Q: The target is a transcriptional regulator from Alteromonadales, possibly one domain of it.

Target sequence: MSIKALQEAIKFSGGQAALADKLGKKQGHISMWIRRGKIPAEMVLKIEKVSNVPRHELRSDLYPPEEYCFLCRNVGHK

Starting antibody Fv, with heavy (HC) and light (LC) chains each numbered sequentially: VH: QVQLKQSGPGLVQPSQSLSITCTVSGFTSTSASDHWVRQSPGKGLEWLGVIFSDDDIYYNTPFTSRLSINKDNSKSQVFFKMNSLQSNDTAIYYCARQQSPSQAYFDYWGQGTLVTVSA VL: DILLTQSPVILSVSPGERVSFSCRASQSVNNYLHWYQQRTNGSPRLLIKYVSQPMSGIPSRFSGSGSGTDFTLSINSVESEDIADYYCQQVFYPPVTFGAGTKLELK

This is the structural model for those sequences.
Amino acid sequence: MSIKALQEAIKFSGGQAALADKLGKKQGHISMWIRRGKIPAEMVLKIEKVSNVPRHELRSDLYPPEEYCFLCRNVGHK
Amino acid sequence: QVQLKQSGPGLVQPSQSLSITCTVSGFTSTSASDHWVRQSPGKGLEWLGVIFSDDDIYYNTPFTSRLSINKDNSKSQVFFKMNSLQSNDTAIYYCARQQSPSQAYFDYWGQGTLVTVSA
Amino acid sequence: DILLTQSPVILSVSPGERVSFSCRASQSVNNYLHWYQQRTNGSPRLLIKYVSQPMSGIPSRFSGSGSGTDFTLSINSVESEDIADYYCQQVFYPPVTFGAGTKLELK
């Protein structure tokens, strides 16, 4: 998991409060994720959608880079 | 053999809309994704977006407010519509087919549609 | 957006010479780097997929190499039919982006 990726998503969104608003969360949730160094599993795909930060950069333990294919469909599950 | 044929060239007035139809012939696949790319002297090759085999759509960010991609699998057609054209939208517009859902490359390209936006 | 920088802008060579085209990415694209040929008045034609894998029907004189951020397309003996523009493309991170191209011309 990369804090850099979460910080990129924050920057893209215009700050922690802006990202939280797009996700239906409070800014305090974003701050907690930063302190823990870990994004909740259920938030990864939502953050990707609103920020274009890839899932494998947010949580590589859940979405290994070798399995990532932006343009792939129907074969992304392995 | 797969071929992509695009609807003909266009002269478009400023602020008007552009519509292009890409018709796919040859081997029919429901697993393919179709991309749109344009080419202009000012910006070169520029990816505009994709409609995936599962009907998910991704638009390149600058175009999200004025671009619409649709398809009709029963007619093997993909539709491109872009609103509010300006002079810097003058380009050759291509459809490109990603034939395999597991491989991230464009196997086939249409012949291109020259679109000129008058000043 | 991932910037692909191609160099040189123009390659002028004699028939039979070896040429190399450079493509550099602003960040790693892993092996999701492709090469295209575009002849005058033609559509882009995919030559090399995934850095080094030629498409079916591509002459053996074309080859690709590189990794991560630094990529090369080579023609080991240029023929007159190779006169074209050559583009690299990355498909690793959205949006899909292309280099500005290198023009190959014969002296």

A: Every structure and outcome here reflects a computational prediction of the interface rather than a laboratory measurement.

Q: The first step is LC Tyr93→Glu, in CDR-L3. What happens?

A: It is predicted to be neutral. Neither version settles into a reliable position on the target, so there are no contacts by which to judge trading a ring for an acid. The starting sequence remains the working design.

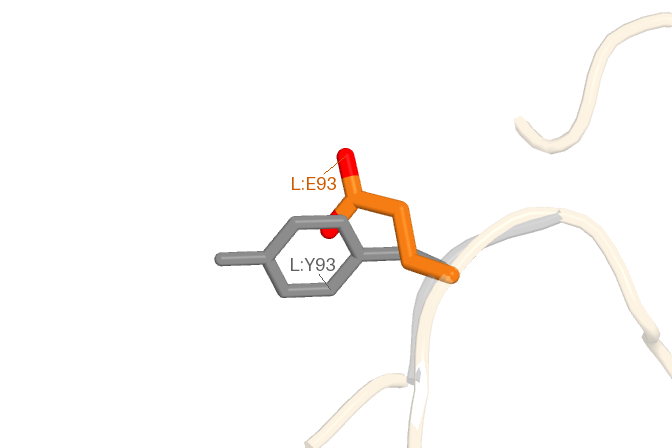
LC Tyr93→Glu, with the old side chain gray and the new one orange; target residues, blue in close-ups, are too distant to appear here. These views use one predicted model apiece and draw its polar contacts as dashes; some don't hold up in repeat predictions, and the text doesn't count them.

Q: What about LC Val91→Trp, in the same loop?

A: It comes out behind in the prediction and is dropped. Tryptophan is much bulkier than valine, but with both complexes uncertain, contacts cannot explain the loss.

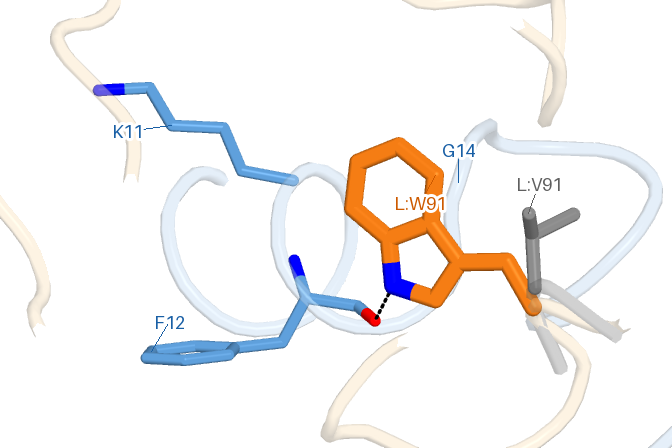
LC Val91→Trp, with target Lys11, Phe12 and Gly14.

Q: And HC Pro101→Gly with HC Ser102→Asp, in CDR-H3?

A: The prediction is essentially unchanged, and neither is kept. Glycine generally loosens a backbone and aspartate adds negative charge, yet the antibody still has no well-defined placement.

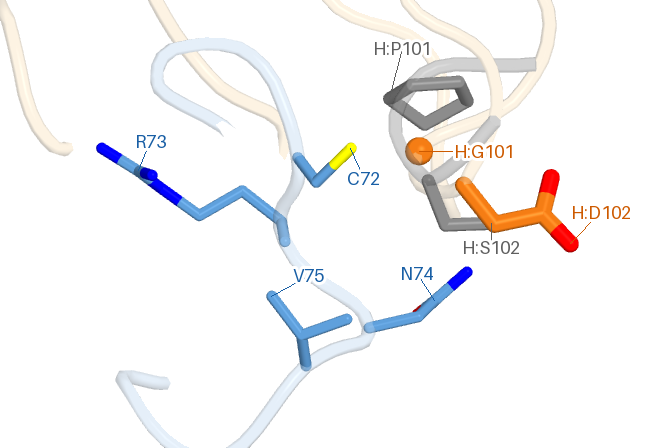
HC Pro101→Gly and HC Ser102→Asp, with target Cys72, Arg73, Asn74 and Val75.

Q: Suppose HC Pro101→Gly comes with HC Phe52→Leu, in CDR-H2?

A: That pair is also predicted to be neutral. A smaller, nonaromatic side chain at HC position 52, alongside the glycine, leaves the docking unresolved. The working design stays as it is.

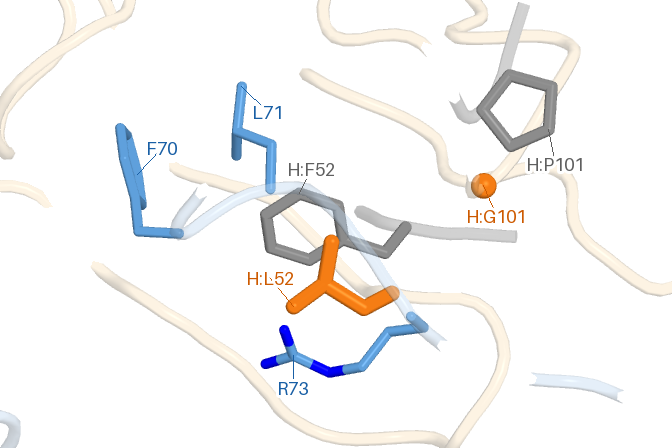
HC Pro101→Gly and HC Phe52→Leu, with target Phe70, Leu71 and Arg73.

Q: How does HC Asp54→Glu, in CDR-H2, fare with LC Val91→Asp?

A: Together they are predicted to weaken binding, so both are discarded. One lengthens an acidic side chain, and the other puts a charge at a hydrophobic position. No trustworthy complex exists to show which matters.

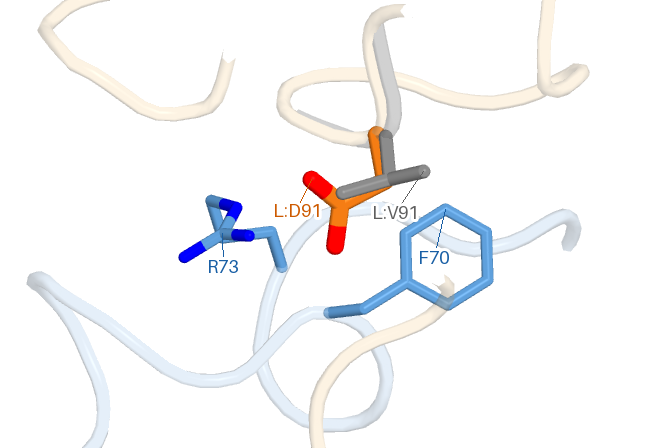
LC Val91→Asp, with target Phe70 and Arg73.

Q: Next is HC Phe52→Trp with LC Phe92→Leu, in CDR-L3. What is the result?

A: This pair comes out ahead in the prediction and becomes the working design. The antibody now has a credible placement. HC Trp52 rests against target Phe70, Leu71 and Arg73. LC Leu92 lies against target Tyr68 and Cys69, and its backbone hydrogen-bonds to that of target Phe70.

The broad indole may cover this largely hydrophobic stretch better, while leucine may let the backbones approach. Since the mutations arrive together, neither can take the credit alone.

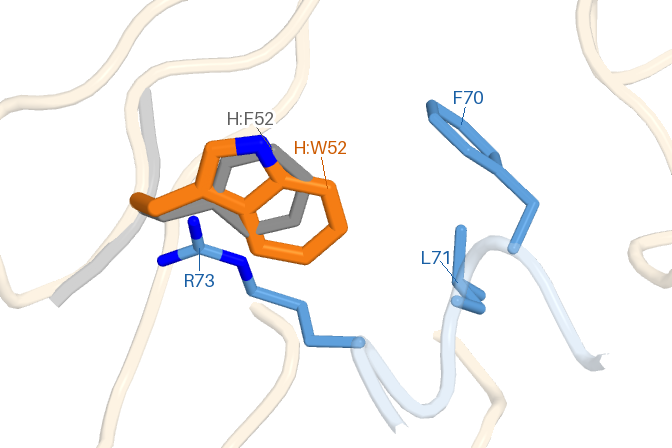
HC Phe52→Trp, with target Phe70, Leu71 and Arg73.

Q: What follows from HC Pro101→Leu plus LC Tyr32→Lys, in CDR-L1?

A: Predicted binding stays about level, and neither is carried forward. The leucine keeps proline's contact with target Cys72 and also reaches target Arg73. The lysine retains tyrosine's contact with target Cys69 but loses target Cys72, and HC Ala104 parts from target Leu71. The gains and losses may cancel.

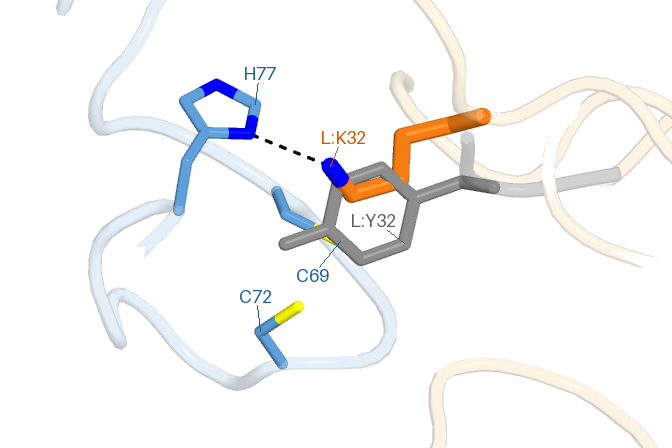
LC Tyr32→Lys, with target Cys69, Cys72 and His77.

Q: And HC Asp56→Tyr with HC Tyr58→Ile, both in CDR-H2?

A: They are predicted to be neutral and are not kept. At HC position 56, a salt bridge to target Arg73 gives way to packing against that same arginine. At HC position 58, isoleucine meets target Phe70 as tyrosine does. Each position keeps its partner, which may be why the new chemistry is tolerated.

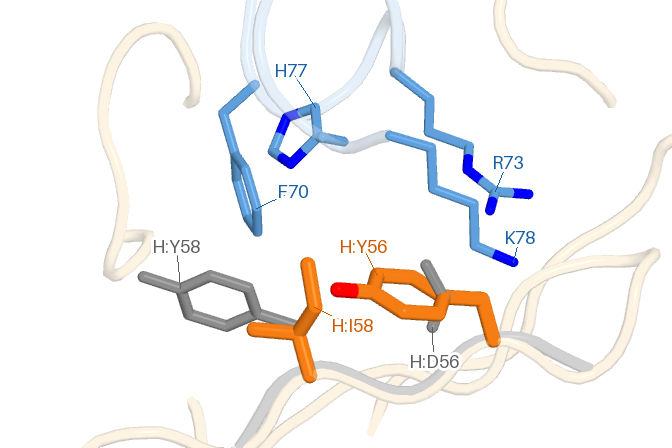
HC Asp56→Tyr and HC Tyr58→Ile, with target Phe70, Arg73, His77 and Lys78.

Q: What does HC Trp52→Phe do alongside LC Leu92→Gln?

A: The combination is predicted to be deleterious and is set aside. The defined interface, with HC Trp52 and LC Leu92 around target Phe70, becomes uncertain again. A smaller ring and a polar replacement for leucine plausibly suit that patch less well, though their effects cannot be separated.

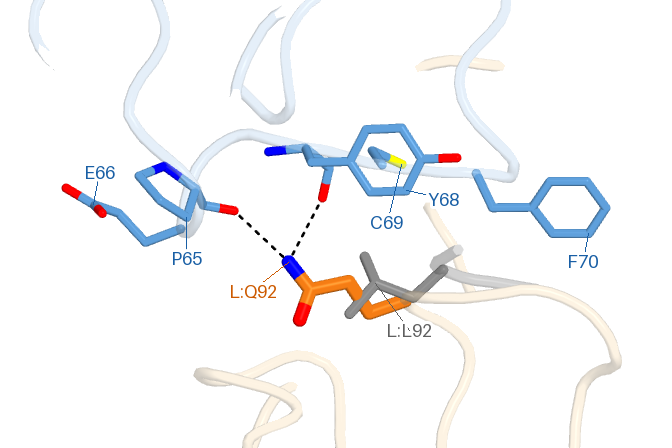
LC Leu92→Gln, with target Pro65, Glu66, Tyr68, Cys69 and Phe70.

Q: How about LC Asn30→Tyr and LC Tyr32→Trp, in CDR-L1?

A: They are predicted to strengthen binding, and both join the working design. LC Asn30 has no consistent partner, whereas tyrosine there leans on target Pro65 and Glu66. LC Trp32 keeps the contacts with target Cys69 and Cys72, adds target Glu67, Tyr68 and His77, and hydrogen-bonds to the backbone of target Pro65.

Elsewhere, HC Tyr58 gains target Glu48 and Lys49, and HC Pro101 gains target Val75. Target Leu71 loses its contact with HC Ala104 and its backbone hydrogen bond with LC Val91, while LC Tyr93 leaves target Tyr68. The pair's wider aromatic coverage of the target loop seems to outweigh these losses.

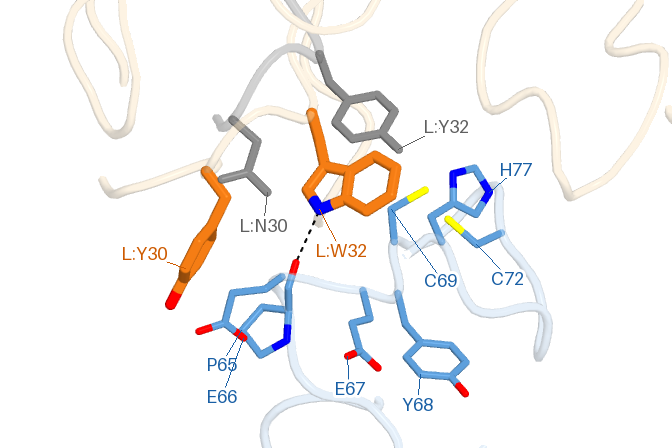
LC Asn30→Tyr and LC Tyr32→Trp, with target Pro65 through Cys69, Cys72 and His77.

Q: What is the effect of HC Tyr105→Leu, in CDR-H3?

A: It comes out far behind in the prediction, so tyrosine stays. HC Tyr105 only grazes target Leu71, yet with leucine the antibody can no longer be placed reliably. So slight a contact does not explain the drop; the ring may instead support the loop's shape or the pairing of the chains.

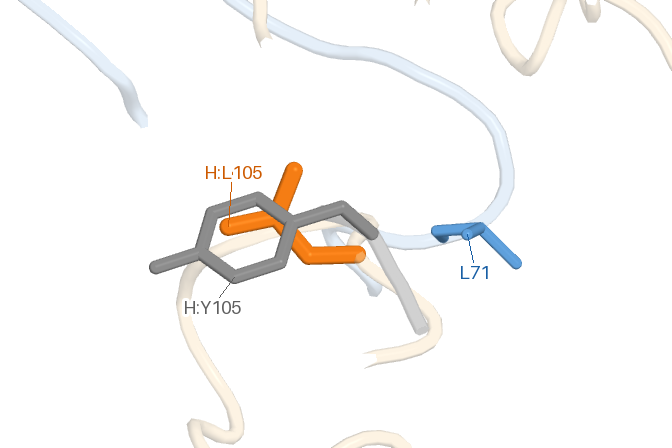
HC Tyr105→Leu, with target Leu71.

Q: And LC Tyr93→Ser?

A: This mutation is predicted to strengthen binding greatly and enters the working design. Tyrosine sits against target Pro54 and His56, whereas serine hydrogen-bonds to target Glu57. CDR-H2 contacts change too: HC Trp52 gains a hydrogen bond to target Asn52, HC Ser53 gains one to target Asn74, and HC Asp54 forms a salt bridge with target Lys49. HC Tyr58 gives up target Glu48 and Lys49 and its hydrogen bond to target Asn52.

A small hydroxyl side chain may let the whole antibody seat better. Glutamate makes no difference here in the first step, but that design lacks a defined interface.

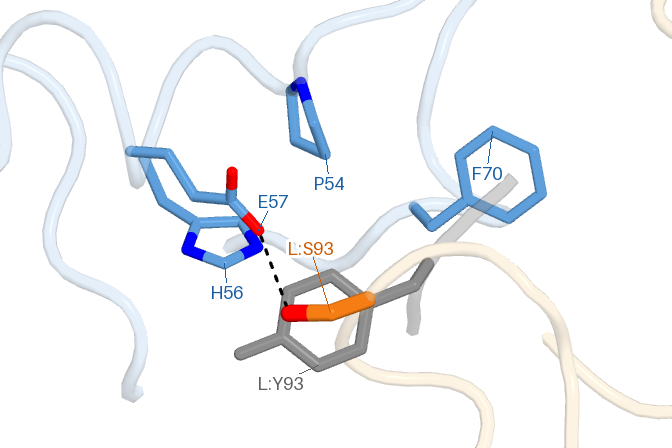
LC Tyr93→Ser, with target Pro54, His56, Glu57 and Phe70.

Q: What happens with HC Ser53→Ala and HC Ser102→Asn?

A: The variant draws level in the prediction and is not adopted. Alanine loses the hydrogen bond to target Asn74 and merely brushes it, while either residue at HC position 102 only skims target Val75. That hydrogen bond appears to contribute little.

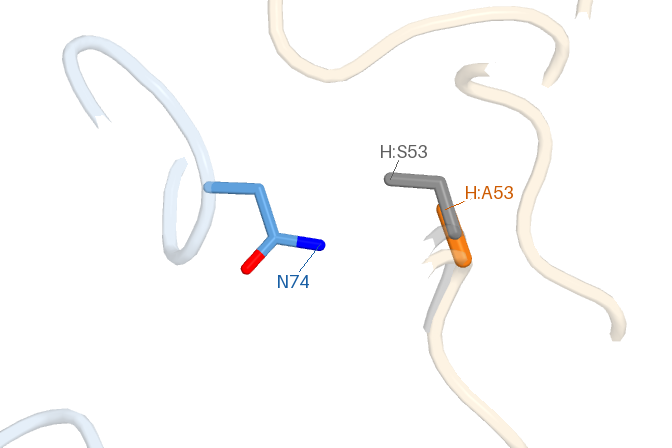
HC Ser53→Ala, with target Asn74.

Q: How does LC Tyr30→Val fare with LC Pro94→Leu, in CDR-L3?

A: Binding is predicted to weaken, and the working design stands. Valine preserves the contacts with target Pro65 and Glu66. Leucine keeps proline's contact with target Phe70 but loses target Pro54. HC Asp56 also loses its salt bridge to target Lys49, and HC Tyr58 leaves target Phe70. Proline's rigidity may help align the interface, although the smaller side chain at LC position 30 could share the blame.

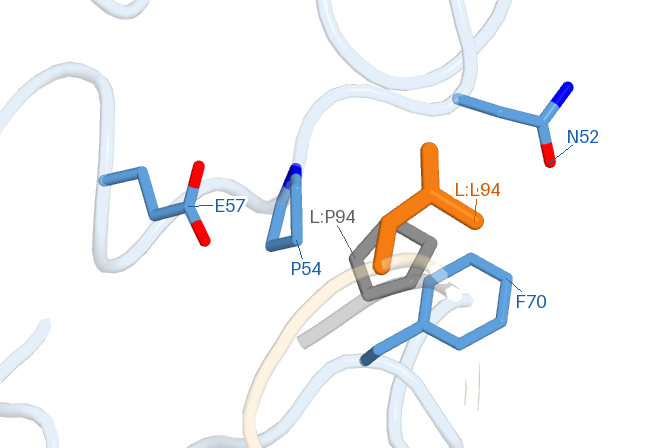
LC Pro94→Leu, with target Asn52, Pro54, Glu57 and Phe70.

Q: And LC Asn31→Trp, in CDR-L1, with LC Pro94→Val?

A: This pair is predicted to be deleterious and is dropped. Asparagine scarcely reaches target Glu66, while tryptophan hydrogen-bonds to its backbone. Valine retains target Pro54 and Phe70, but HC Tyr58 again loses target Phe70. That loss accompanies both proline replacements, suggesting a structural role for LC Pro94, though neither step isolates it.

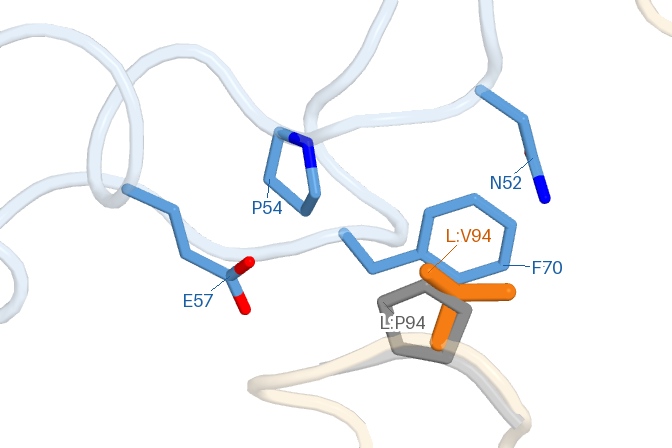
LC Pro94→Val, with target Asn52, Pro54, Glu57 and Phe70.

Q: Which design is best overall?

A: The one carrying HC Phe52→Trp with LC Asn30→Tyr, LC Tyr32→Trp, LC Phe92→Leu and LC Tyr93→Ser. It comes out far ahead of the start in the prediction, with a confidently modelled interface.

Its sequence: VH: QVQLKQSGPGLVQPSQSLSITCTVSGFTSTSASDHWVRQSPGKGLEWLGVIWSDDDIYYNTPFTSRLSINKDNSKSQVFFKMNSLQSNDTAIYYCARQQSPSQAYFDYWGQGTLVTVSA VL: DILLTQSPVILSVSPGERVSFSCRASQSVYNWLHWYQQRTNGSPRLLIKYVSQPMSGIPSRFSGSGSGTDFTLSINSVESEDIADYYCQQVLSPPVTFGAGTKLELK

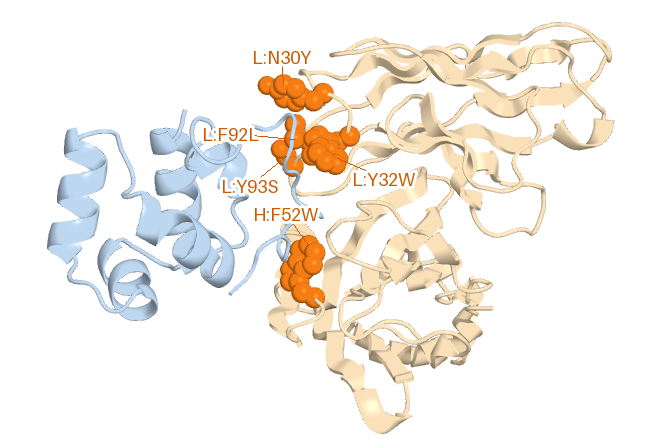
The whole final complex, with the target pale blue, the binder pale orange and side chains that differ from the start as orange spheres.

Q: What does this target want from a binder?

A: The predictions favor aromatic and hydrophobic coverage of the target loop from Pro65 to Val75, centered on Phe70 and Leu71. HC Trp52 touches both. HC Trp47, HC Tyr58, LC Pro94 and LC Val96 surround target Phe70, while HC Gln98, HC Ala104 and HC Phe106 meet target Leu71. Aliphatic LC Val91 and LC Leu92 add backbone hydrogen bonds to target Phe70, and the rings of LC Tyr30 and LC Trp32 cover the start of the loop.

Around this core, they favor a small polar residue at LC position 93, facing target Glu57. HC Asp54 and HC Asp56 pair with target Lys49 and Arg73, although the charge at HC position 56 appears replaceable in an earlier design.

They argue against leucine at HC position 105 and tryptophan at LC position 91. Less certainly, because the mutations come in pairs, they also disfavor aspartate at LC position 91, replacing LC Pro94, and giving up HC Trp52 and LC Leu92 together.